# Tuning a minibinder against a Rhizobium TerB family protein

The target is a TerB family tellurite resistance protein from Rhizobium, or possibly one domain of it.

Target sequence: MNTVFVQRDGDGAIVFYSAGPQPGMDLEELPEDNAAVVAFLNPPAPFPSLKKWQLWLAALELEPPIFKADVLSAVAGMSALSAAEKETMRIMIEDAQEYERADPRIDMLAQVMGIPPAQMDSLWAWAAQIRSM

The binder is an 85-residue minibinder that starts as: GEEEFVENFKKIYEKDLKGFKAYVAKQKKRYEEELEKRRDELGEEEYNKRKKQIEDHAKKKIKLFKKLMAEIFVMKLAEWREANS

A model of the two together, with the target as the first chain:
Amino acid sequence: MNTVFVQRDGDGAIVFYSAGPQPGMDLEELPEDNAAVVAFLNPPAPFPSLKKWQLWLAALELEPPIFKADVLSAVAGMSALSAAEKETMRIMIEDAQEYERADPRIDMLAQVMGIPPAQMDSLWAWAAQIRSM
Amino acid sequence: GEEEFVENFKKIYEKDLKGFKAYVAKQKKRYEEELEKRRDELGEEEYNKRKKQIEDHAKKKIKLFKKLMAEIFVMKLAEWREANS
């Protein structure tokens, strides 16, 4: 069994990988078939791009439903955001035609919506399957 | 200075949290009113289940909003430090 050399962050996630020893670095030695090593080398497939209308239709299917207009109002009321930051969010919510799951503005949106990251991932995957009516 | 920045952000946090709680309360009331109209249709067990879901969702929104405000604080503090280094 071959071994590999890794470094983890404070959460235990691998952030550095080497097939051989690295003198001067304090690396953890793991078997190459270690689950964390395999996961690091084989990241999950990216989420698909999502159409604006898919996200907001999916939000209406939640219990209770989440309305786009209410989310816009909540963002507009946040004094912690600059005027430019608020306008960027408004453009994303109202004008952008597609969303990317990795966009940090989607993470902010999910928090305003009351949707934890795992639930947003599930909602996203489900929303991507909605077909035009 | 930095102490003044932090104190000013605390005021922003308190204002935004108060406003967000009012927003959540308004939406919760709307959901509860709509649910009440369907009480006879749903029956008591399903009505109580959905009423609890509305309450839990409202609590989750507040919790996540506090987390968002903390994340915004970290970002804004970093920006302030860069501009005032």

The site on the target includes loop residues Glu63 to Phe67, Met78 to Ser82 and Gly114 to Pro116, along with helical residues such as Asp70, Ala74, Glu85, Met108 and Gln111. The binder meets it with two helices.

All structures and binding effects here are computed predictions, not experimental findings. Each design adds binder mutations to the current lead, the best design so far, and replaces it only by doing better.

## Phe65Tyr and Leu68Met

In helix 2, Phe65 and Leu68 both rest on target Met78, and Leu68 also meets target Met108 and Gln111. How do these mutations affect the favourability of binding?

It is predicted to fall sharply, so the starting design stays. Tyr65 only grazes Met78, Met68 trades Met108 for target Val112, and packing loosens elsewhere. This nonpolar patch may resist an added hydroxyl, a reshaped side chain or both.

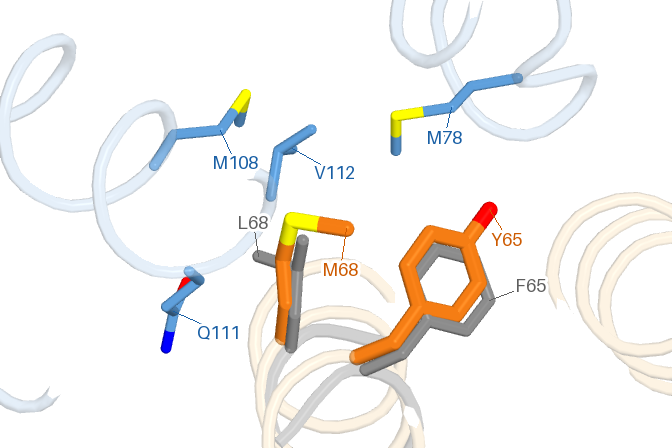
Leu68Met and Phe65Tyr, with the old binder laid onto the new pose: old side chains gray, new ones orange, and target Met78, Met108, Gln111 and Val112 blue. Each close-up shows one of several predicted models, with close polar atoms joined by dashes; the description keeps to bonds found in a majority of the models.

## Phe9Tyr and Lys49Arg

Phe9, in helix 1, touches target Ala80, while Lys49, in helix 2, has no steady partner. Is binding lower or higher after these mutations?

Higher, by prediction, and this design becomes the current lead. Tyr9 keeps the Ala80 contact, and Arg49 forms a salt bridge with target Glu63. The charge pairing may help, but neither mutation is tested alone.

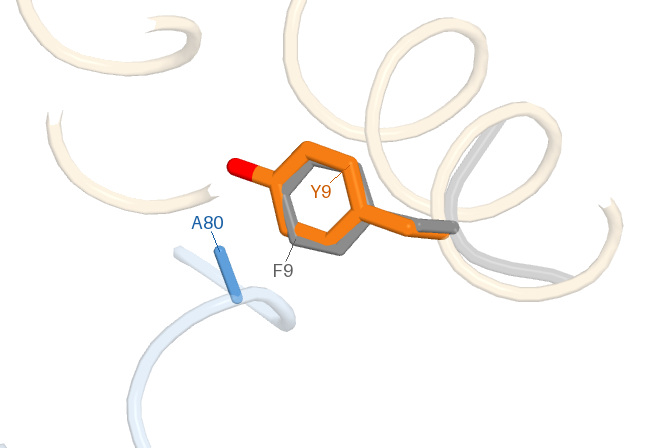
Phe9Tyr beside target Ala80.

## Lys15Arg and Phe65Asn

Lys15, in helix 1, brushes target Ser79, and Phe65 lies against target Met78. Does this design show enhanced affinity over the current lead?

No, predicted affinity is greatly diminished, and no reliable bound arrangement emerges. Replacing a large nonpolar ring with a small polar amide is the likelier cause, although Arg15 may contribute.

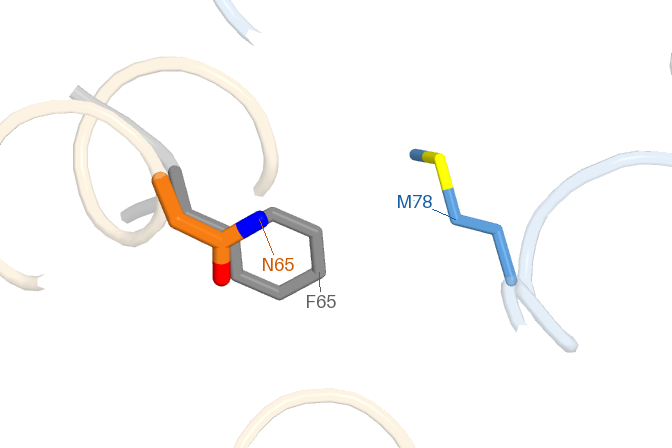
Phe65Asn beside target Met78.

## Ile12Met and Leu68Asp

Ile12, in helix 1, contacts target Ser79 and Ala80, while Leu68 sits among target Met78, Met108 and Gln111. Do these mutations damage binding?

They do: modelled binding suffers badly, and the binder cannot be placed with confidence. Burying a charged aspartate between methionines is probably costly, though Met12 could share the blame.

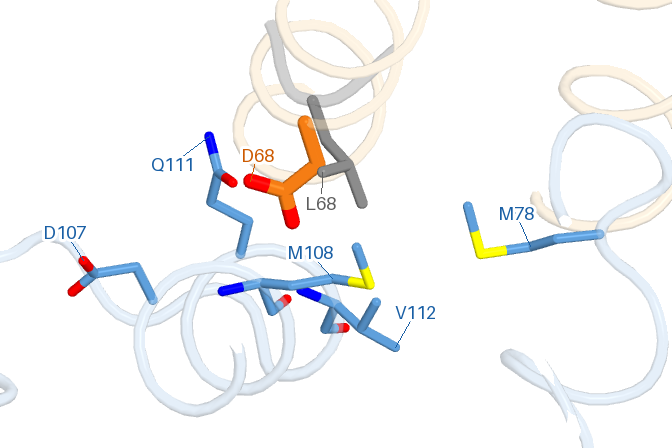
Leu68Asp, laid onto the earlier design's pose, near target Met78, Met108 and Gln111.

## Leu64Met and Glu71Asp

In helix 2, Leu64 nestles against target Gln111, Gly114, Ile115 and Pro116, and Glu71 hydrogen-bonds to that same Gln111. Would this design be a stronger or a weaker candidate?

Neither; predicted binding is about equivalent, and the current lead stays. Both new residues keep the old contacts, plausibly because each preserves the chemistry it replaces.

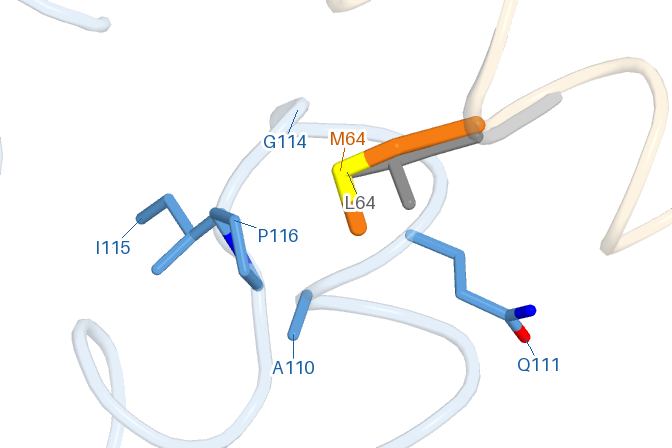
Leu64Met against target Gln111, Gly114, Ile115 and Pro116.

## Lys60Met and Lys67Gln

Also in helix 2, Lys60 leans on target Gly114 and Pro116, while Lys67 just reaches target Gln111. What happens to the favourability of binding?

It goes up in the prediction, and both mutations are carried forward. The contacts are unchanged, so they do not explain the gain. Methionine may suit a glycine and proline surface better than charged lysine does, but its effect cannot be separated from that of Gln67.

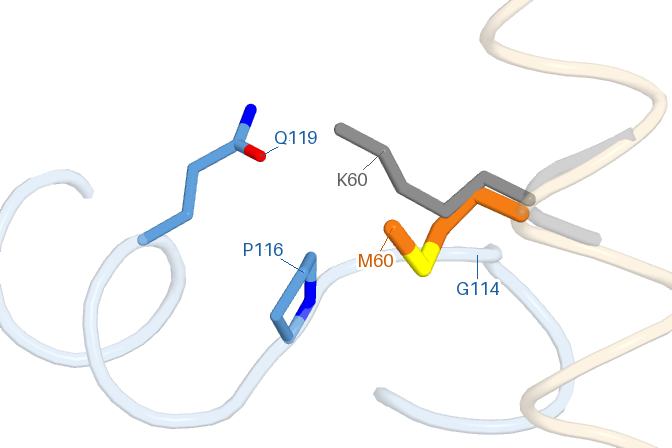
Lys60Met near target Gly114, Pro116 and Gln119.

## Lys15Glu and Glu71Pro

Lys15 lightly touches target Ser79, and Glu71 hydrogen-bonds to target Gln111. Is binding lower or higher with these replacements?

Much lower, as computed, with no dependable pose. Proline lacks the backbone hydrogen-bond donor a helix needs, so it may distort helix 2 as well as forfeit the bond to Gln111. The charge reversal at binder position 15 could also matter.

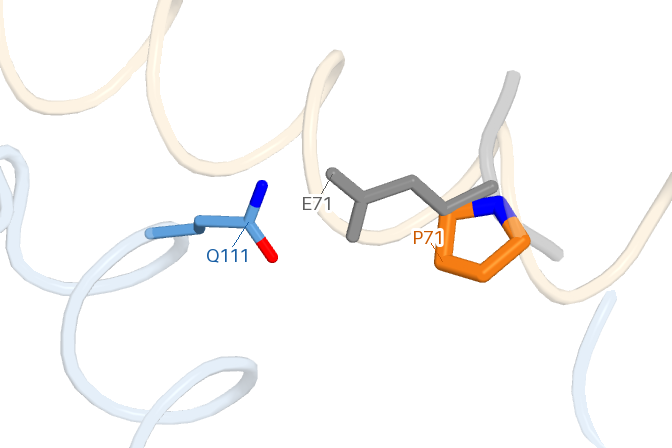
Glu71Pro, laid onto the earlier design's pose, beside target Gln111.

## Leu64Phe and Phe65Leu

Leu64 contacts target Gln111 and Gly114 to Pro116, and its neighbour Phe65 contacts target Met78. Does swapping the two side chains enhance affinity?

No, predicted affinity is diminished. Both positions keep their partners, but binder Met60 loses contact with target Pro116. Since both stay hydrophobic, side-chain shape seems to matter too.

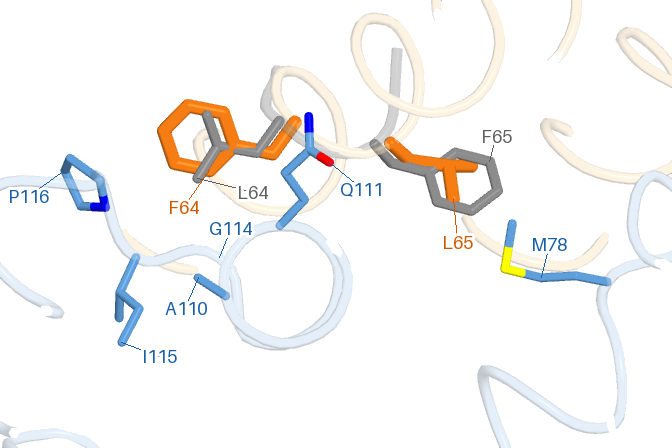
Leu64Phe and Phe65Leu with target Met78, Gln111 and Gly114 to Pro116.

## Asp16Glu, Arg30Gln and Leu64Pro

In helix 1, Asp16 hydrogen-bonds to target Ser79 and the backbone of Ser79 and Ala80, while Arg30 forms a salt bridge with target Asp70. Leu64 lies on the target's Gly114 loop. Does changing all three harm binding?

It does, severely, by prediction, and the binder's placement becomes uncertain. Each mutation is a plausible cause: glutamate may overreach, glutamine removes a charge pair, and proline may bend helix 2.

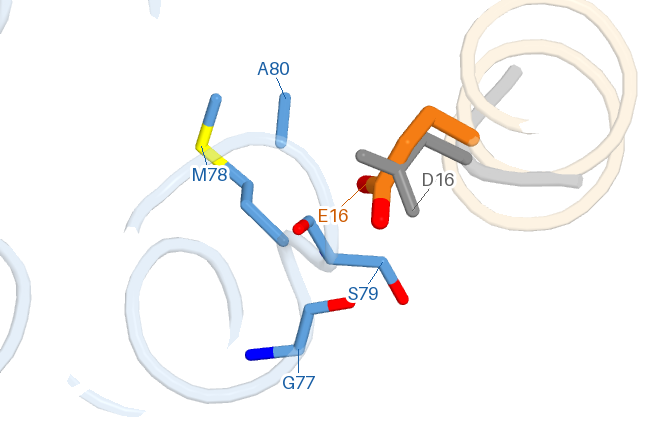
Asp16Glu, laid onto the earlier design's pose, by target Gly77 to Ala80.

## Phe20Tyr and Tyr31Phe

In helix 1, Phe20 skims target Ala74 and Val112. Tyr31 rests on target Pro64 and Pro65 and hydrogen-bonds to the latter's backbone. Would these mutations make a stronger or a weaker candidate?

Neither, the prediction suggests, so they are not kept. Tyr20 settles on Ala74 and bonds to the Val112 backbone, while Phe31 loses its hydrogen bond but adds target Phe67. With some packing lost elsewhere, gains and losses may cancel.

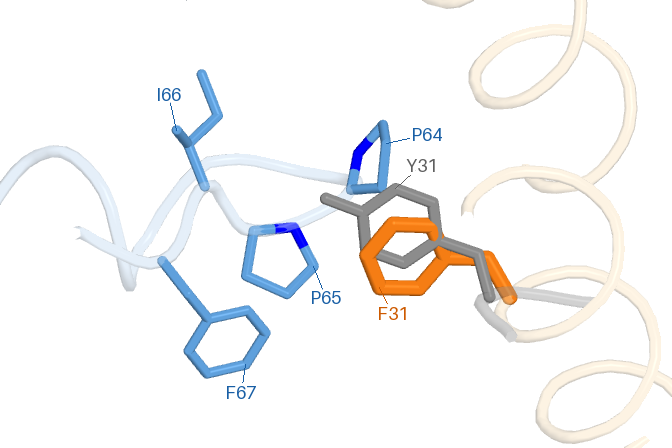
Tyr31Phe beside target Pro64 to Phe67.

## Phe20Asp and Gln27Arg

Phe20 makes only glancing contact with target Ala74 and Val112, whereas Gln27, also in helix 1, touches and hydrogen-bonds to target Asp70. How does the favourability of binding respond?

It is predicted to go down. Asp20 has no steady partner, and Arg27 hardly meets Asp70 despite their opposite charges. Binder Tyr23 also loses its bond to the Asp70 backbone and its contact with Ala74, suggesting that helix 1 sits less snugly.

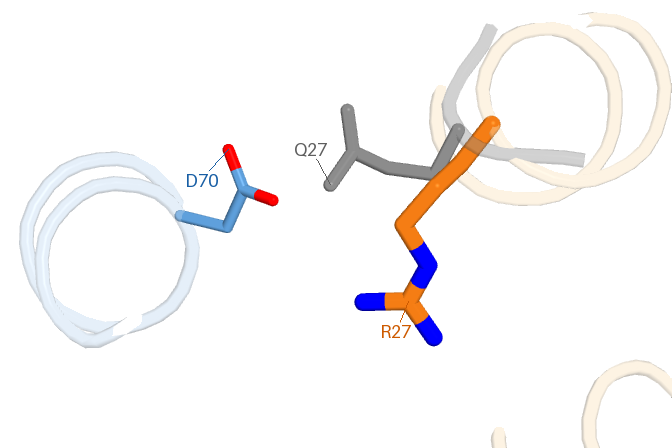
Gln27Arg beside target Asp70.

## Gln27Val, Tyr31His and Gln53Lys

Gln27 hydrogen-bonds to target Asp70, Tyr31 engages target Pro64 and Pro65, and Gln53, in helix 2, touches target Glu63. Is binding lower or higher after these mutations?

Higher, as modelled, making this the current lead. Val27 touches Asp70 without the hydrogen bond, and His31 keeps tyrosine's packing and backbone bond. Lys53 lies against Glu63, which here forms salt bridges with binder Arg49 and Arg50, although binder Glu46 also comes close. Positive charge around Glu63 may help, but no single mutation can be credited.

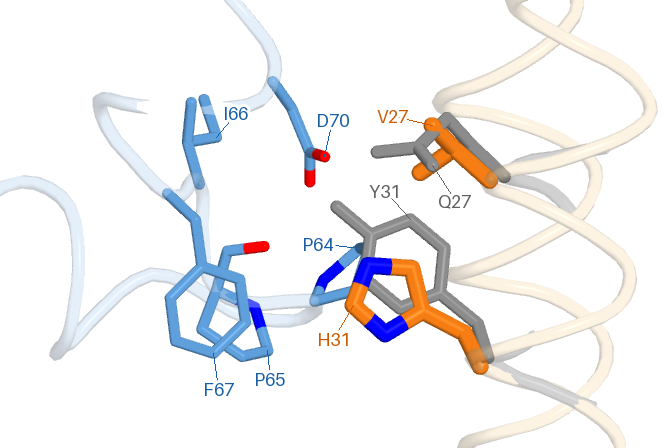
Tyr31His and Gln27Val with target Pro64 to Phe67 and Asp70.

## Ile12Asn and Asp16Leu

Ile12 covers target Ser79 and Ala80, and Asp16 hydrogen-bonds to both. Does this design have enhanced affinity?

No, expected affinity drops steeply, and no trustworthy complex emerges. Leucine's side chain cannot make aspartate's hydrogen bonds, and asparagine offers less nonpolar surface than isoleucine, so both may mismatch this loop.

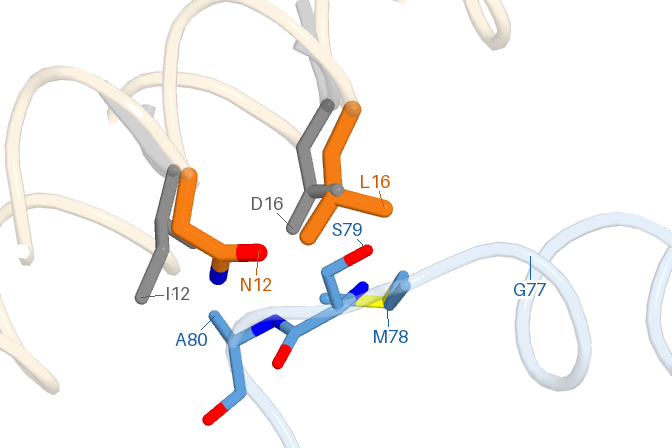
Asp16Leu and Ile12Asn, laid onto the earlier design's pose, by target Gly77 to Ala80.

## His57Leu, Met60Ser and Leu64Val

His57, in helix 2, contacts target Pro64, Ile66 and Gly114 and hydrogen-bonds to the backbone of target Met113. Met60 and Leu64 cover the target's Gly114 loop. Do these mutations damage binding?

They do; predicted binding suffers greatly. Leu57 has no steady contact, Ser60 only grazes target Pro116, and binder His31 loses its backbone bond. Val64 keeps leucine's partners, which points tentatively to the other two mutations.

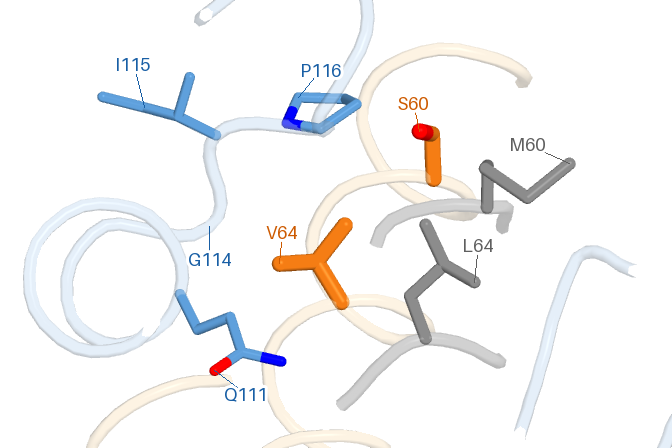
Leu64Val and Met60Ser, with the old binder laid onto the new pose, near target Gln111 and Gly114 to Pro116.

## Ile12Val and Glu71Asp

Ile12 touches target Ser79 and Ala80, and Glu71 bonds to target Gln111. Would shortening both give a stronger or a weaker candidate?

Neither; computed binding is comparable, and the current lead stands. Val12 loses Ser79 but holds Ala80, and Asp71 keeps the hydrogen bond, which apparently suffices.

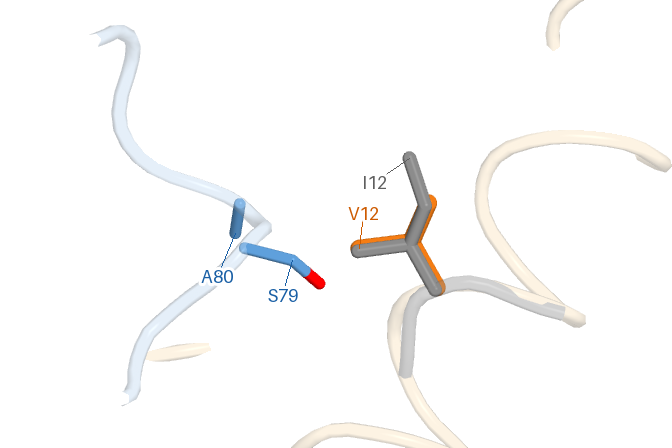
Ile12Val beside target Ser79 and Ala80.

## Lys15Arg, Asp16Gln and Ile72Tyr

Lys15 brushes target Ser79, Asp16 bonds to target Ser79 and Ala80, and Ile72 meets Ala80 from helix 2. How is the favourability of binding affected?

It is predicted to plunge, leaving no well-defined pose. Glutamine may fit the loop less well than the shorter, charged aspartate, and tyrosine may crowd Ala80. The three effects cannot be separated.

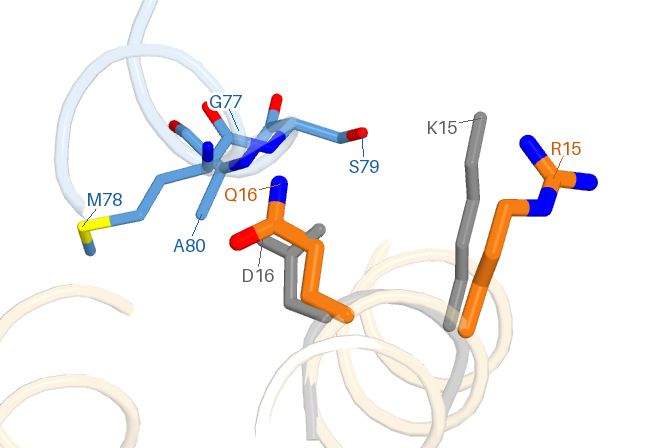
Asp16Gln and Lys15Arg, laid onto the earlier design's pose, by target Gly77 to Ala80.

## Tyr23Asn and Arg49Lys

Tyr23, in helix 1, lies on target Asp70 and Ala74 and bonds to the Asp70 backbone, while Arg49 pairs with target Glu63. Is binding lower or higher afterwards?

Neither; it is predicted to be essentially the same, and the mutations are not kept. Asn23 makes only faint contacts, and binder positions 49 and 50 both lose their salt bridges. Binder Glu46 no longer sits near Glu63, which may relieve repulsion, but the contacts do not fully explain this tolerance.

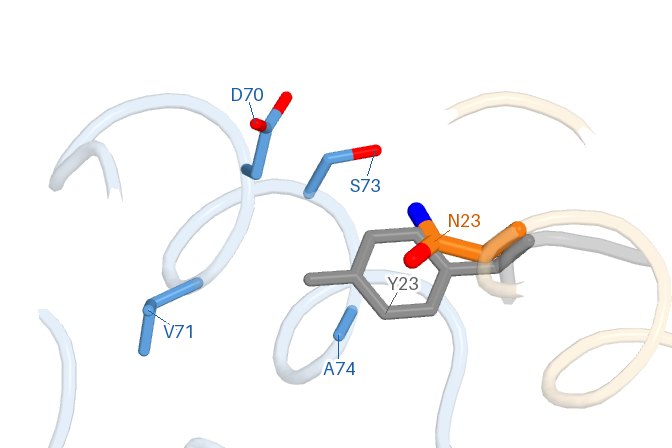
Tyr23Asn near target Asp70, Val71, Ser73 and Ala74.

## Leu64Arg and Lys76His

Leu64 rests on target Gln111 and Gly114 to Pro116, and Lys76, in helix 2, forms a salt bridge with target Glu85. Is affinity enhanced over the current lead?

No, modelled affinity is diminished. Arg64 bonds to the backbone of target Ile115 but stops packing against it and Pro116, while His76 touches and hydrogen-bonds to Glu85. The new bonds may not repay the lost packing and salt bridge.

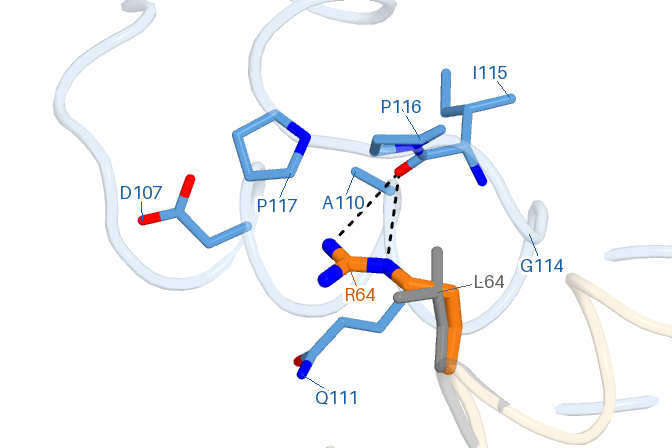
Leu64Arg near target Gln111 and Gly114 to Pro117.

## Which design comes out on top?

The best design combines Phe9Tyr, Gln27Val, Tyr31His, Lys49Arg, Gln53Lys, Lys60Met and Lys67Gln. It is predicted to bind far better than the start, with a confidently modelled interface.

Final sequence: GEEEFVENYKKIYEKDLKGFKAYVAKVKKRHEEELEKRRDELGEEEYNRRKKKIEDHAKMKIKLFKQLMAEIFVMKLAEWREANS

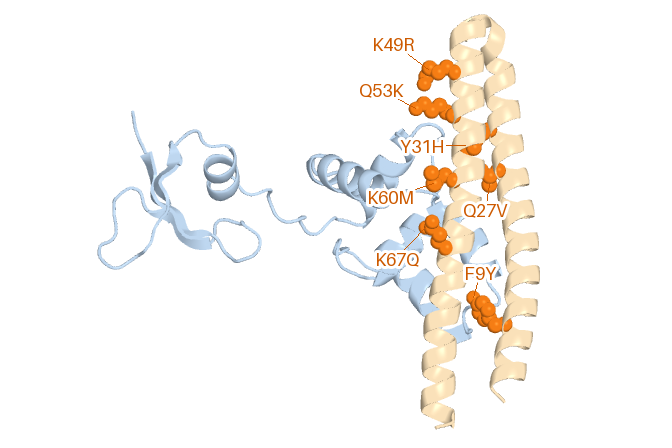
The final complex, with the target pale blue, the binder pale orange and side chains that differ from the start as orange spheres.

## What does this target want from a binder?

The predictions favour a well-fitted nonpolar face on helix 2: binder Phe65 and Leu68 against target Met78, and binder Met60 with leucine or methionine at 64 against target Gly114 to Pro116. They also favour hydrogen bonds to the target backbone, from binder Asp16 to Ser79 and Ala80 and from binder His57 to Met113. Every design that replaces Asp16, His57, Phe65 or Leu68 is predicted to bind worse, though always with other mutations present.

Around this core, the predictions accept isoleucine or valine at binder position 12, an aromatic ring at 20 and 31, and either acidic residue at 71. The favoured designs place positive side chains near target Glu63, Asp70 and Glu85, although the salt bridges to Glu63 appear dispensable.

The predictions argue against proline within helix 2, charged or small polar side chains on its nonpolar face, and any replacement for Asp16, even glutamate.